# Nanobody variants against F0F1 ATP synthase subunit epsilon

The target was F0F1 ATP synthase subunit epsilon from Lentisphaerota.

Target sequence: MTFPFRILTPGGTIVGGDVTHVQVRTQVGSLGVMARHAPMVAACPAGLVRIQQEGGWVAFKTDDAVLTTDGTQATLLTAHAQYAGSHDGITP

Starting nanobody, numbered sequentially rather than by an antibody scheme: QVQLQESGGGLVQAGSSLRLACAATGSFSSILAMGWYRQAPGKQRGMVAIIRDDGSINYADSVKGRFTISRDNAKNTVYLQMNSLKPEDTATYYCHAYVFIRRGRDQYLKIYWGQGTQVTVSS

Folding the sequences together gives this model.
Amino acid sequence: MTFPFRILTPGGTIVGGDVTHVQVRTQVGSLGVMARHAPMVAACPAGLVRIQQEGGWVAFKTDDAVLTTDGTQATLLTAHAQYAGSHDGITP
Amino acid sequence: QVQLQESGGGLVQAGSSLRLACAATGSFSSILAMGWYRQAPGKQRGMVAIIRDDGSINYADSVKGRFTISRDNAKNTVYLQMNSLKPEDTATYYCHAYVFIRRGRDQYLKIYWGQGTQVTVSS
Repeated sequence: MTFPFRILTPGGTIVGGDVTHVQVRTQVGSLGVMARHAPMVAACPAGLVRIQQEGGWVAFKTDDAVLTTDGTQATLLTAHAQYAGSHDGITP
Repeated sequence: QVQLQESGGGLVQAGSSLRLACAATGSFSSILAMGWYRQAPGKQRGMVAIIRDDGSINYADSVKGRFTISRDNAKNTVYLQMNSLKPEDTATYYCHAYVFIRRGRDQYLKIYWGQGTQVTVSS
């Protein structure tokens, strides 16, 4: 099952389309978001955000961010995000 | 838009080799990953080999040691060298690409599929 994901920055938006998994780091450890996740807001220190789509994982390096989900989509808000490569399902 | 054009399929005897190629053309800002999936009749489409922009490669266990994926970045083309072909390798092989498309200040992650090329391996 997939859900829409995007990274919003003042300089523009990265539209992830339909993703299966988003993985971020929070103050208390790694957090994975999948479809129909309960609504939540999480603070994410600067680091890697990993998203999974058909074709594997991709990563973005972000500044401090806020991840939100309403159970139907997820959004990461940050001042800066940069593509950081693709990875073979390696967890942070 | 992005188009993927496969070539190199065909009918061969078991133990033979084939080389598939897939070229990506069209409007994209970068290719994040390219590779090959295959589907035999009555089966789900499955990954065969993927090469990513950082050079990392994944193979399905069933093809490790026999298939080799490579890339020519100047031509946006990936190749699949298929050695020691077996009847169970018979399938339609689909090129797959994971790309960014830039539209103004936004970047879109898109997945594209080729039309497929038939590989048939007779005993």

All structures and binding effects described here were predicted by computation, not measured in experiments.

## I50S/Q107I

The predicted effect of I50S/Q107I on binding, judged against the starting design, was an improvement. In the binder's CDR2, Ile50 had made no steady contact, whereas the small, polar Ser50 hydrogen-bonded to the target's Asp88 and rested against it. In CDR3, Ile107 kept the backbone hydrogen bonds that Gln107 had made with Thr13 and Val15, on a target strand.

Elsewhere, the binder's Tyr37 gained a hydrogen bond to the target's Gly55 backbone, and its Leu109 met Ile14. Neither swap could be credited alone, and both were carried forward.

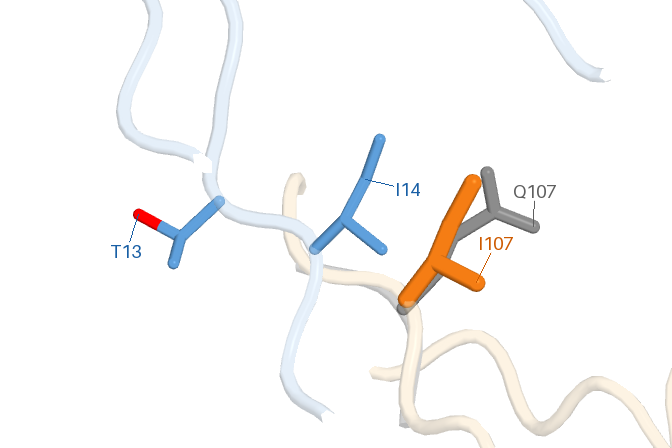
The Q107I swap beside the target's Thr13 and Ile14, with the old side chain gray, the new one orange and target residues blue. Each close-up shows one of several predicted models, with close polar atoms joined by dashes; the text goes by what most predictions agree on, which may be fewer bonds.

## R52I

With R52I in place, predicted binding was far weaker than for the best design so far. Arg52, in CDR2, had lain against the target's Ser86 and His87 and formed a salt bridge with Asp88. The variant yielded no reliable pose. Isoleucine cannot pair with a carboxylate, so this design may have depended on the salt bridge. Arg52 was kept.

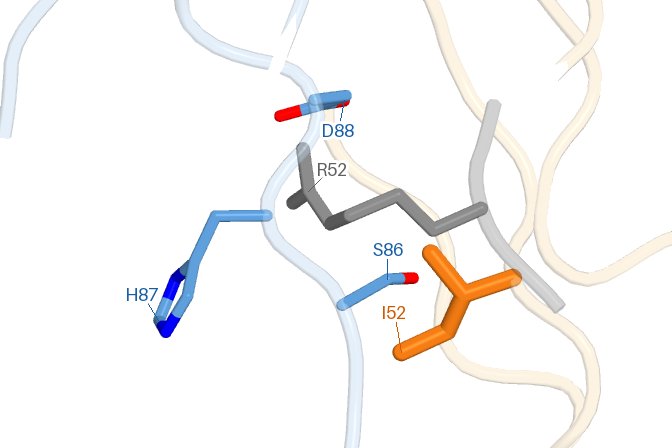
The R52I swap with the target's Ser86, His87 and Asp88.

## D53W/N58K

The D53W/N58K variant was predicted to be a weaker binder than the best design so far. Both swaps lay in CDR2. Trp53 still hydrogen-bonded to the target's Tyr83 but lacked the packing that Asp53 had supplied. Asn58 had touched and hydrogen-bonded to the target's Asp88, while Lys58 lay against Ile90 instead, despite its complementary charge.

Hydrogen bonds from the binder's Leu32 and Tyr37 also disappeared. The shorter polar side chains probably fitted better, and both swaps were discarded.

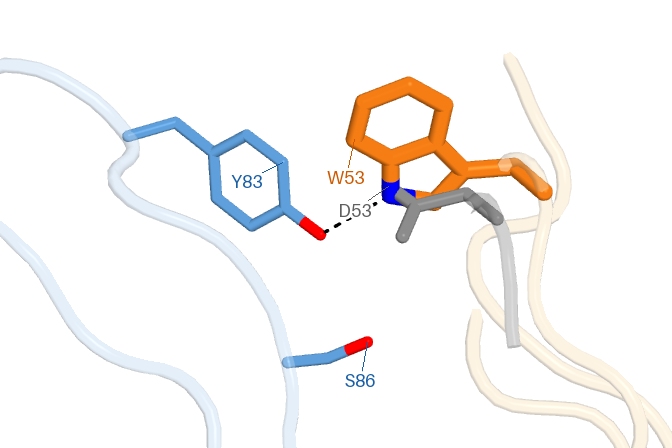
The D53W swap with the target's Tyr83 and Ser86.

## Y98Q/I107V

Modelled in complex with the target, Y98Q/I107V appeared to bind more strongly than the best design so far. In CDR3, Gln98 preserved the hydrogen bond to the target's Gln53 but gave up the tyrosine's packing against Gln53, Gly56, Trp57 and Val58. Val107 retained the backbone pairing.

The binder's Leu109 gained packing and a backbone hydrogen bond with the target's Gln53, and its His96 bonded to the Glu54 backbone. Meanwhile, Ser50 lost contact with the target's Asp88, and Arg52 lost its salt bridge. Removing the ring may have let CDR3 settle differently, although the swaps were not separated. Both were carried forward.

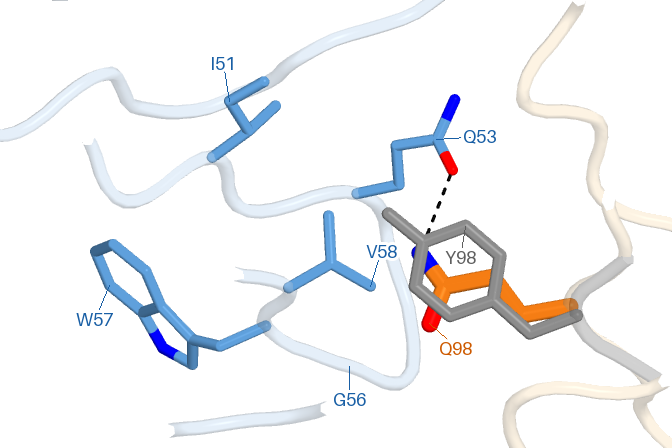
The Y98Q swap among the target's Ile51, Gln53, Gly56, Trp57 and Val58.

## R105Y/Y108Q

The model suggested that R105Y/Y108Q left affinity far lower than that of the best design so far. In CDR3, Arg105 had hydrogen-bonded to the backbone of the target's Pro10 and rested on Gly11, and Tyr108 had covered Val15. Tyr105 only grazed Gly11 through Thr13, and Gln108 scarcely reached Gly16.

Arginine suits an exposed backbone carbonyl, and an aromatic ring suits a valine, so either loss could have mattered. Neither swap was kept.

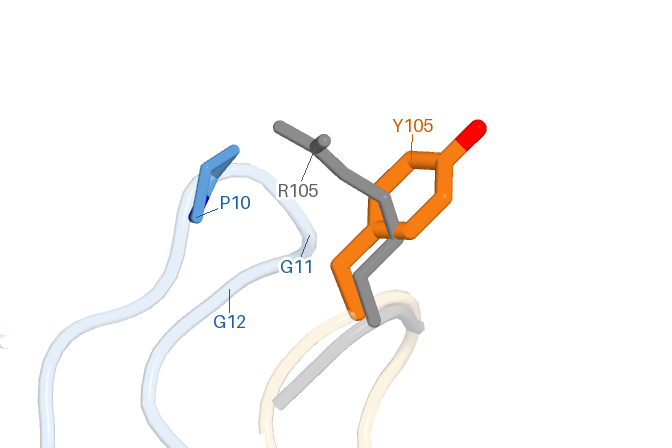
The R105Y swap with the target's Pro10, Gly11 and Gly12.

## D106E/Y108F

The computed effect of D106E/Y108F on binding was neutral relative to the best design so far. In CDR3, Asp106 had touched the target's Thr13 and hydrogen-bonded to its backbone, whereas the longer Glu106 only brushed Thr13 and Val15. A new backbone bond between the binder's Arg105 and the target's Thr13 may have compensated.

Phe108 covered the target's Val15 as tyrosine had, suggesting that the hydroxyl was dispensable. The pair was not adopted.

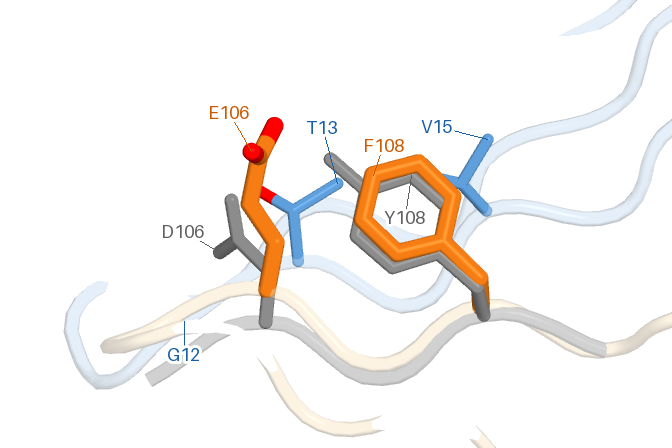
The D106E and Y108F swaps with the target's Gly12, Thr13 and Val15.

## Q98R/V107E

With Q98R/V107E in place, predicted binding was about the same as for the best design so far. Arg98 kept the hydrogen bond to the target's Gln53, lay against Val58 and formed a salt bridge with Asp88. Glu107 maintained the backbone pairing.

The binder gained contacts with the target's Gly17 and Gly89, but its Asp53 lost the hydrogen bond to Tyr83, and its His96 let go of Glu54 and Gly55. Gains and losses seemingly balanced, and the pair was set aside.

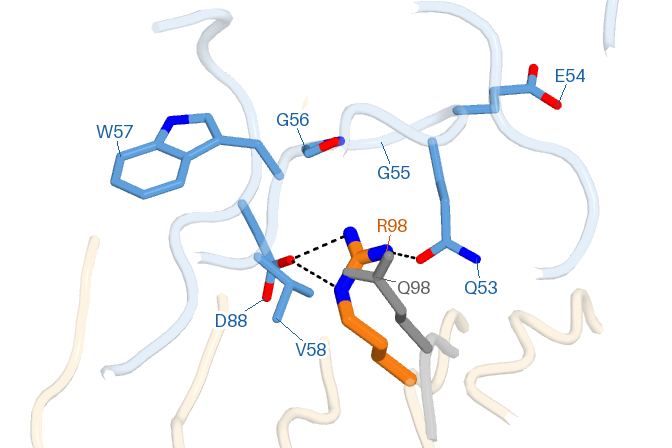
The Q98R swap with the target's Gln53 through Val58 and Asp88.

## L32Y/I111W

The L32Y/I111W variant was predicted to bind far more weakly than the best design so far. Leu32, in CDR1, had rested against the target's Tyr83, and Ile111, in CDR3, against Gln53 and Glu54. No dependable pose emerged for the variant. One or both of the larger rings may have crowded the interface, but no contacts were available to confirm this. Both swaps were discarded.

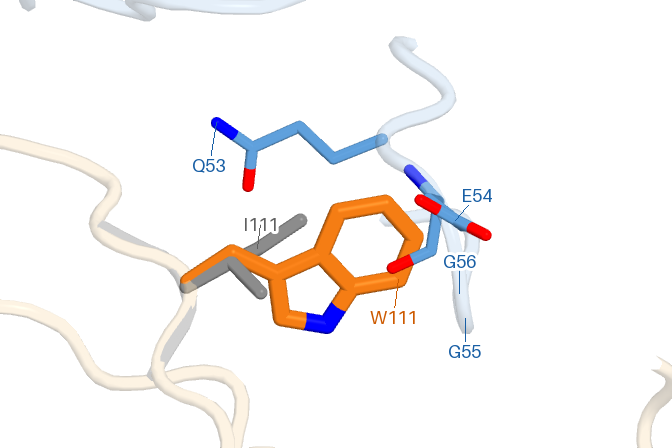
The I111W swap, laid onto the earlier design's pose, with the target's Gln53, Glu54, Gly55 and Gly56.

## D106N

In the modelled complex, D106N seemed no different as a binder from the best design so far. Asn106 lost the aspartate's hydrogen bond and made only glancing contact with the target's Thr13. The binder's Arg105 gained bonds to the backbone of Gly11 and Thr13, and its Leu32 reached Val58. As with glutamate, a neighbor appeared to make up the loss, so the charge at position 106 looked inessential. Asp106 stayed.

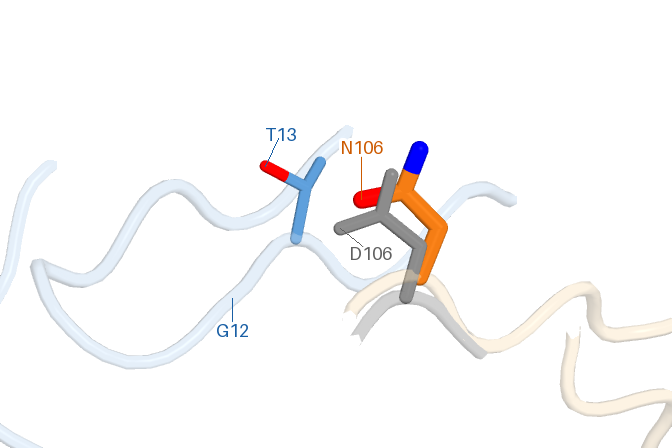
The D106N swap with the target's Gly12 and Thr13.

## F100L/V107T

The model suggested that F100L/V107T left affinity level with the best design so far. In CDR3, Phe100 had spanned the target's Phe60 and Tyr83, while the smaller Leu100 reached only Tyr83. Thr107 kept the backbone pairing and added packing against the target's Ile14.

The binder's Leu32 also met Val58, and its Asp106 stopped packing against Thr13. The new nonpolar contacts may have offset those lost. Neither swap was retained.

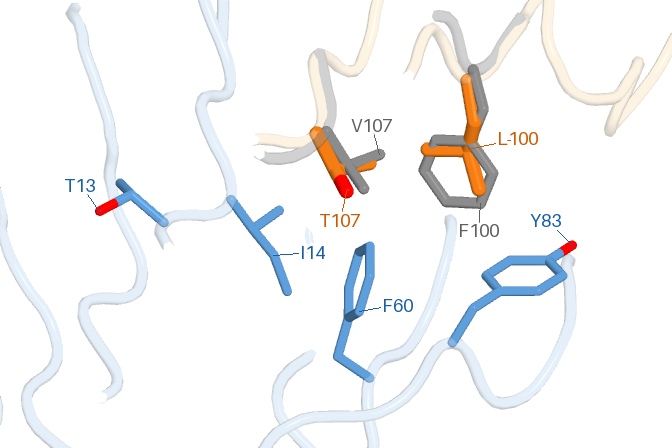
The V107T and F100L swaps with the target's Thr13, Ile14, Phe60 and Tyr83.

## I111R

Judged against the best design so far, I111R had a neutral effect on predicted binding. Arg111 lay against the target's Gln53 and Gly56 rather than Gln53 and Glu54, and formed no salt bridge with the glutamate.

The binder's Ser50 and Arg52 regained their bonds to the target's Asp88, and its Gln98 bonded to Ser86, but Asp53 and His96 lost their hydrogen bonds. This exchange of polar contacts apparently brought no net benefit, and Ile111 remained.

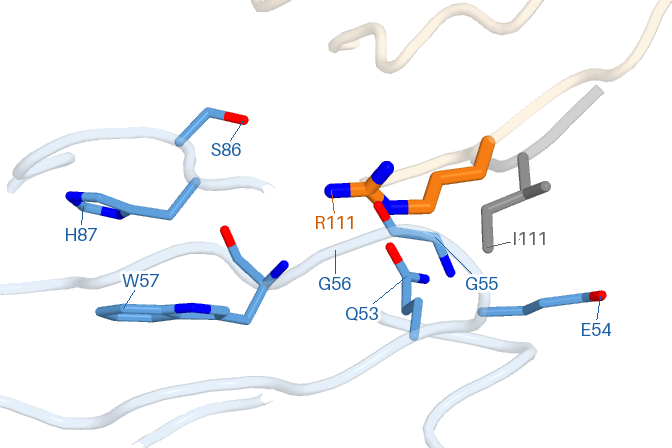
The I111R swap with the target's Gln53 through Trp57, Ser86 and His87.

## I111T

With I111T in place, computed binding was about the same as for the best design so far. The smaller Thr111 still touched the target's Gln53 but no longer Glu54, while the binder's Leu32 picked up Val58. Isoleucine, arginine and threonine all reached Gln53, suggesting that this contact demanded no particular chemistry. The swap was not kept.

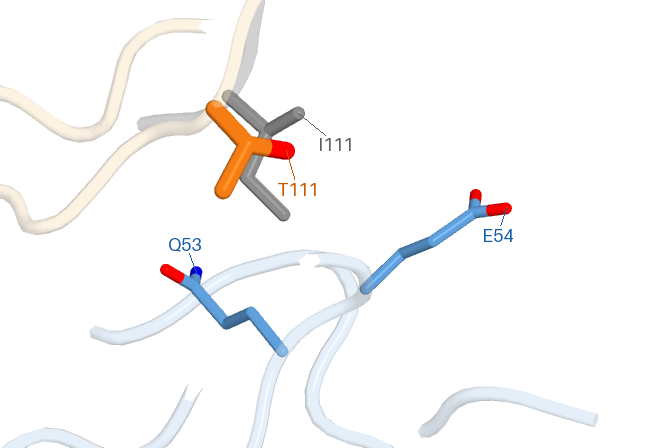
The I111T swap with the target's Gln53 and Glu54.

## V107L

The V107L variant was no different in predicted binding from the best design so far. Leu107 added packing against the target's Ile14 and preserved the backbone bonds to Thr13 and Val15. Every residue tried here had made those bonds, so the position seemed to contribute chiefly through its main chain. Val107 stayed.

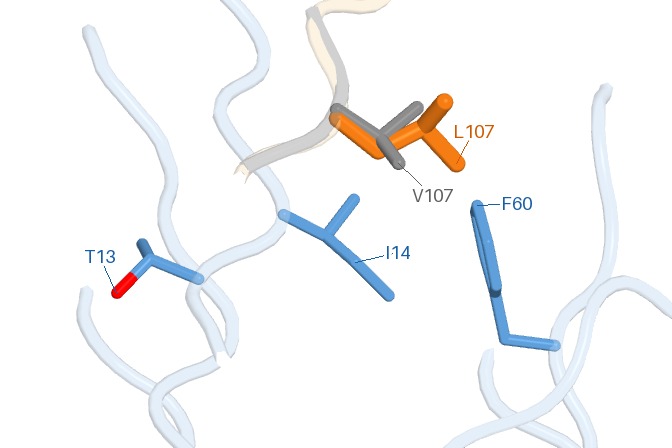
The V107L swap with the target's Thr13, Ile14 and Phe60.

## R52K

Modelled with the target, R52K appeared to bind about as well as the best design so far. In that design, Arg52 merely rested against the target's Ser86. Lys52 kept this contact and the positive charge, and added a hydrogen bond to the Ser86 backbone. The extra bond brought no evident gain, and the swap was not adopted.

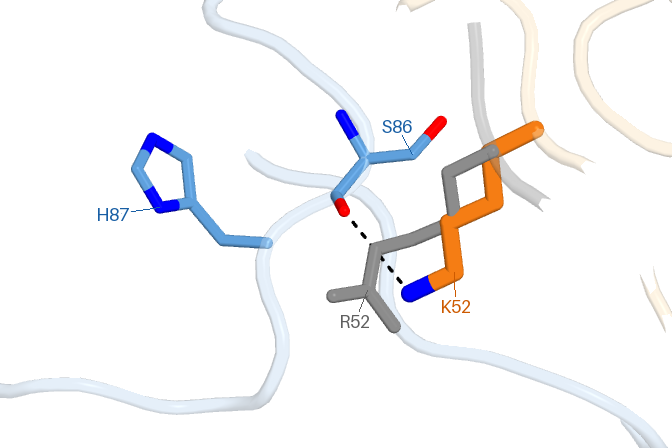
The R52K swap with the target's Ser86 and His87.

## Q98R

The model suggested that Q98R left affinity higher than that of the best design so far. Arg98 retained the hydrogen bond to the target's Gln53, added bonds to the backbone of Gly55 and Gly56, and packed against Gly56 and Val58. Its long side chain and multiple donors probably suited these exposed carbonyls. The binder's Ser50, Arg105 and Leu109 also gained hydrogen bonds to the target's Asp88, Gly11 and Gly17, respectively.

The same swap had been neutral alongside V107E, implying that Glu107 had cancelled its benefit. Arg98 was carried forward.

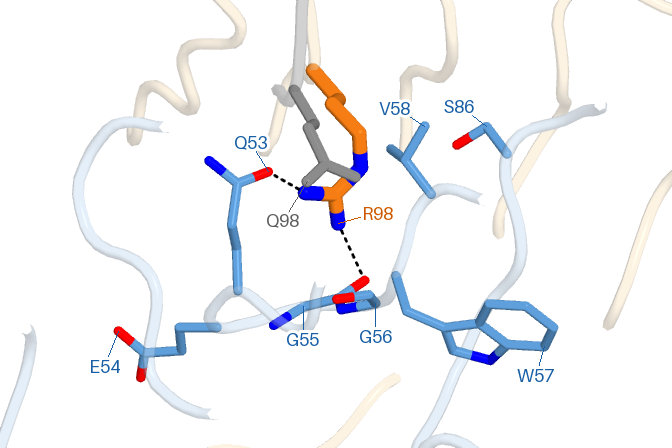
The Q98R swap with the target's Gln53 through Val58 and Ser86.

## R52I

The predicted effect of R52I on binding, judged against the best design so far, was an improvement. Ile52 packed against both Ser86 and Asp88 of the target, where arginine had touched only Ser86. The binder's Arg98 also gained a hydrogen bond to the target's Glu54 backbone.

This swap had fared very badly when the binder carried Tyr98 and Ile107 and Arg52 formed a salt bridge. With that bridge already gone, arginine presumably had less to offer, and compact packing could take its place. Ile52 was kept.

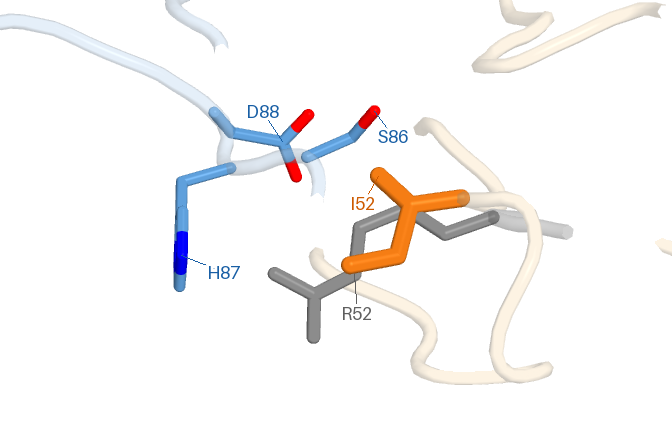
The R52I swap beside the target's Ser86, His87 and Asp88.

## The final design

The best design overall carried I50S/R52I/Y98R/Q107V. It was predicted to bind far more strongly than the starting nanobody, and its interface was modelled with confidence.

Final sequence: QVQLQESGGGLVQAGSSLRLACAATGSFSSILAMGWYRQAPGKQRGMVASIIDDGSINYADSVKGRFTISRDNAKNTVYLQMNSLKPEDTATYYCHARVFIRRGRDVYLKIYWGQGTQVTVSS

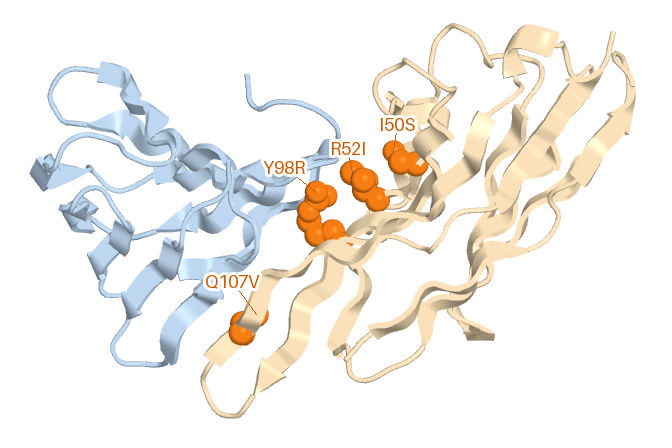
The final complex, with the target pale blue, the binder pale orange and side chains that differ from the start as orange spheres.

## What the predictions favored

The predictions favored a CDR3 that paired with the target's strand, with binder positions 107 and 109 bonding through their backbones to Thr13, Val15 and Gly17. Valine, leucine or threonine served at 107, whereas glutamate appeared costly. Alongside, the binder's Arg105 engaged the target's Pro10 and Gly11, and an aromatic residue at 108 covered Val15. Replacing both with tyrosine and glutamine was strongly disfavored.

Around the target's Gln53 to Gly56, the models preferred a long hydrogen-bond donor, arginine, at binder position 98. It was supported by Leu109, His96 and the framework residues Tyr37, Trp113 and Arg45, the last forming a salt bridge with the target's Glu54. Binder positions 106 and 111 tolerated several side chains.

The target's Tyr83 was met by the binder's Leu32, Asp53 and Phe100. Bulky replacements at 32 and 53 were disfavored, although each was tested only with a second swap, L32Y with I111W and D53W with N58K. Near the target's Ser86 and Asp88, the predictions favored a small polar residue at binder position 50 and isoleucine at 52, but the latter only in a design where Arg52 no longer made its salt bridge.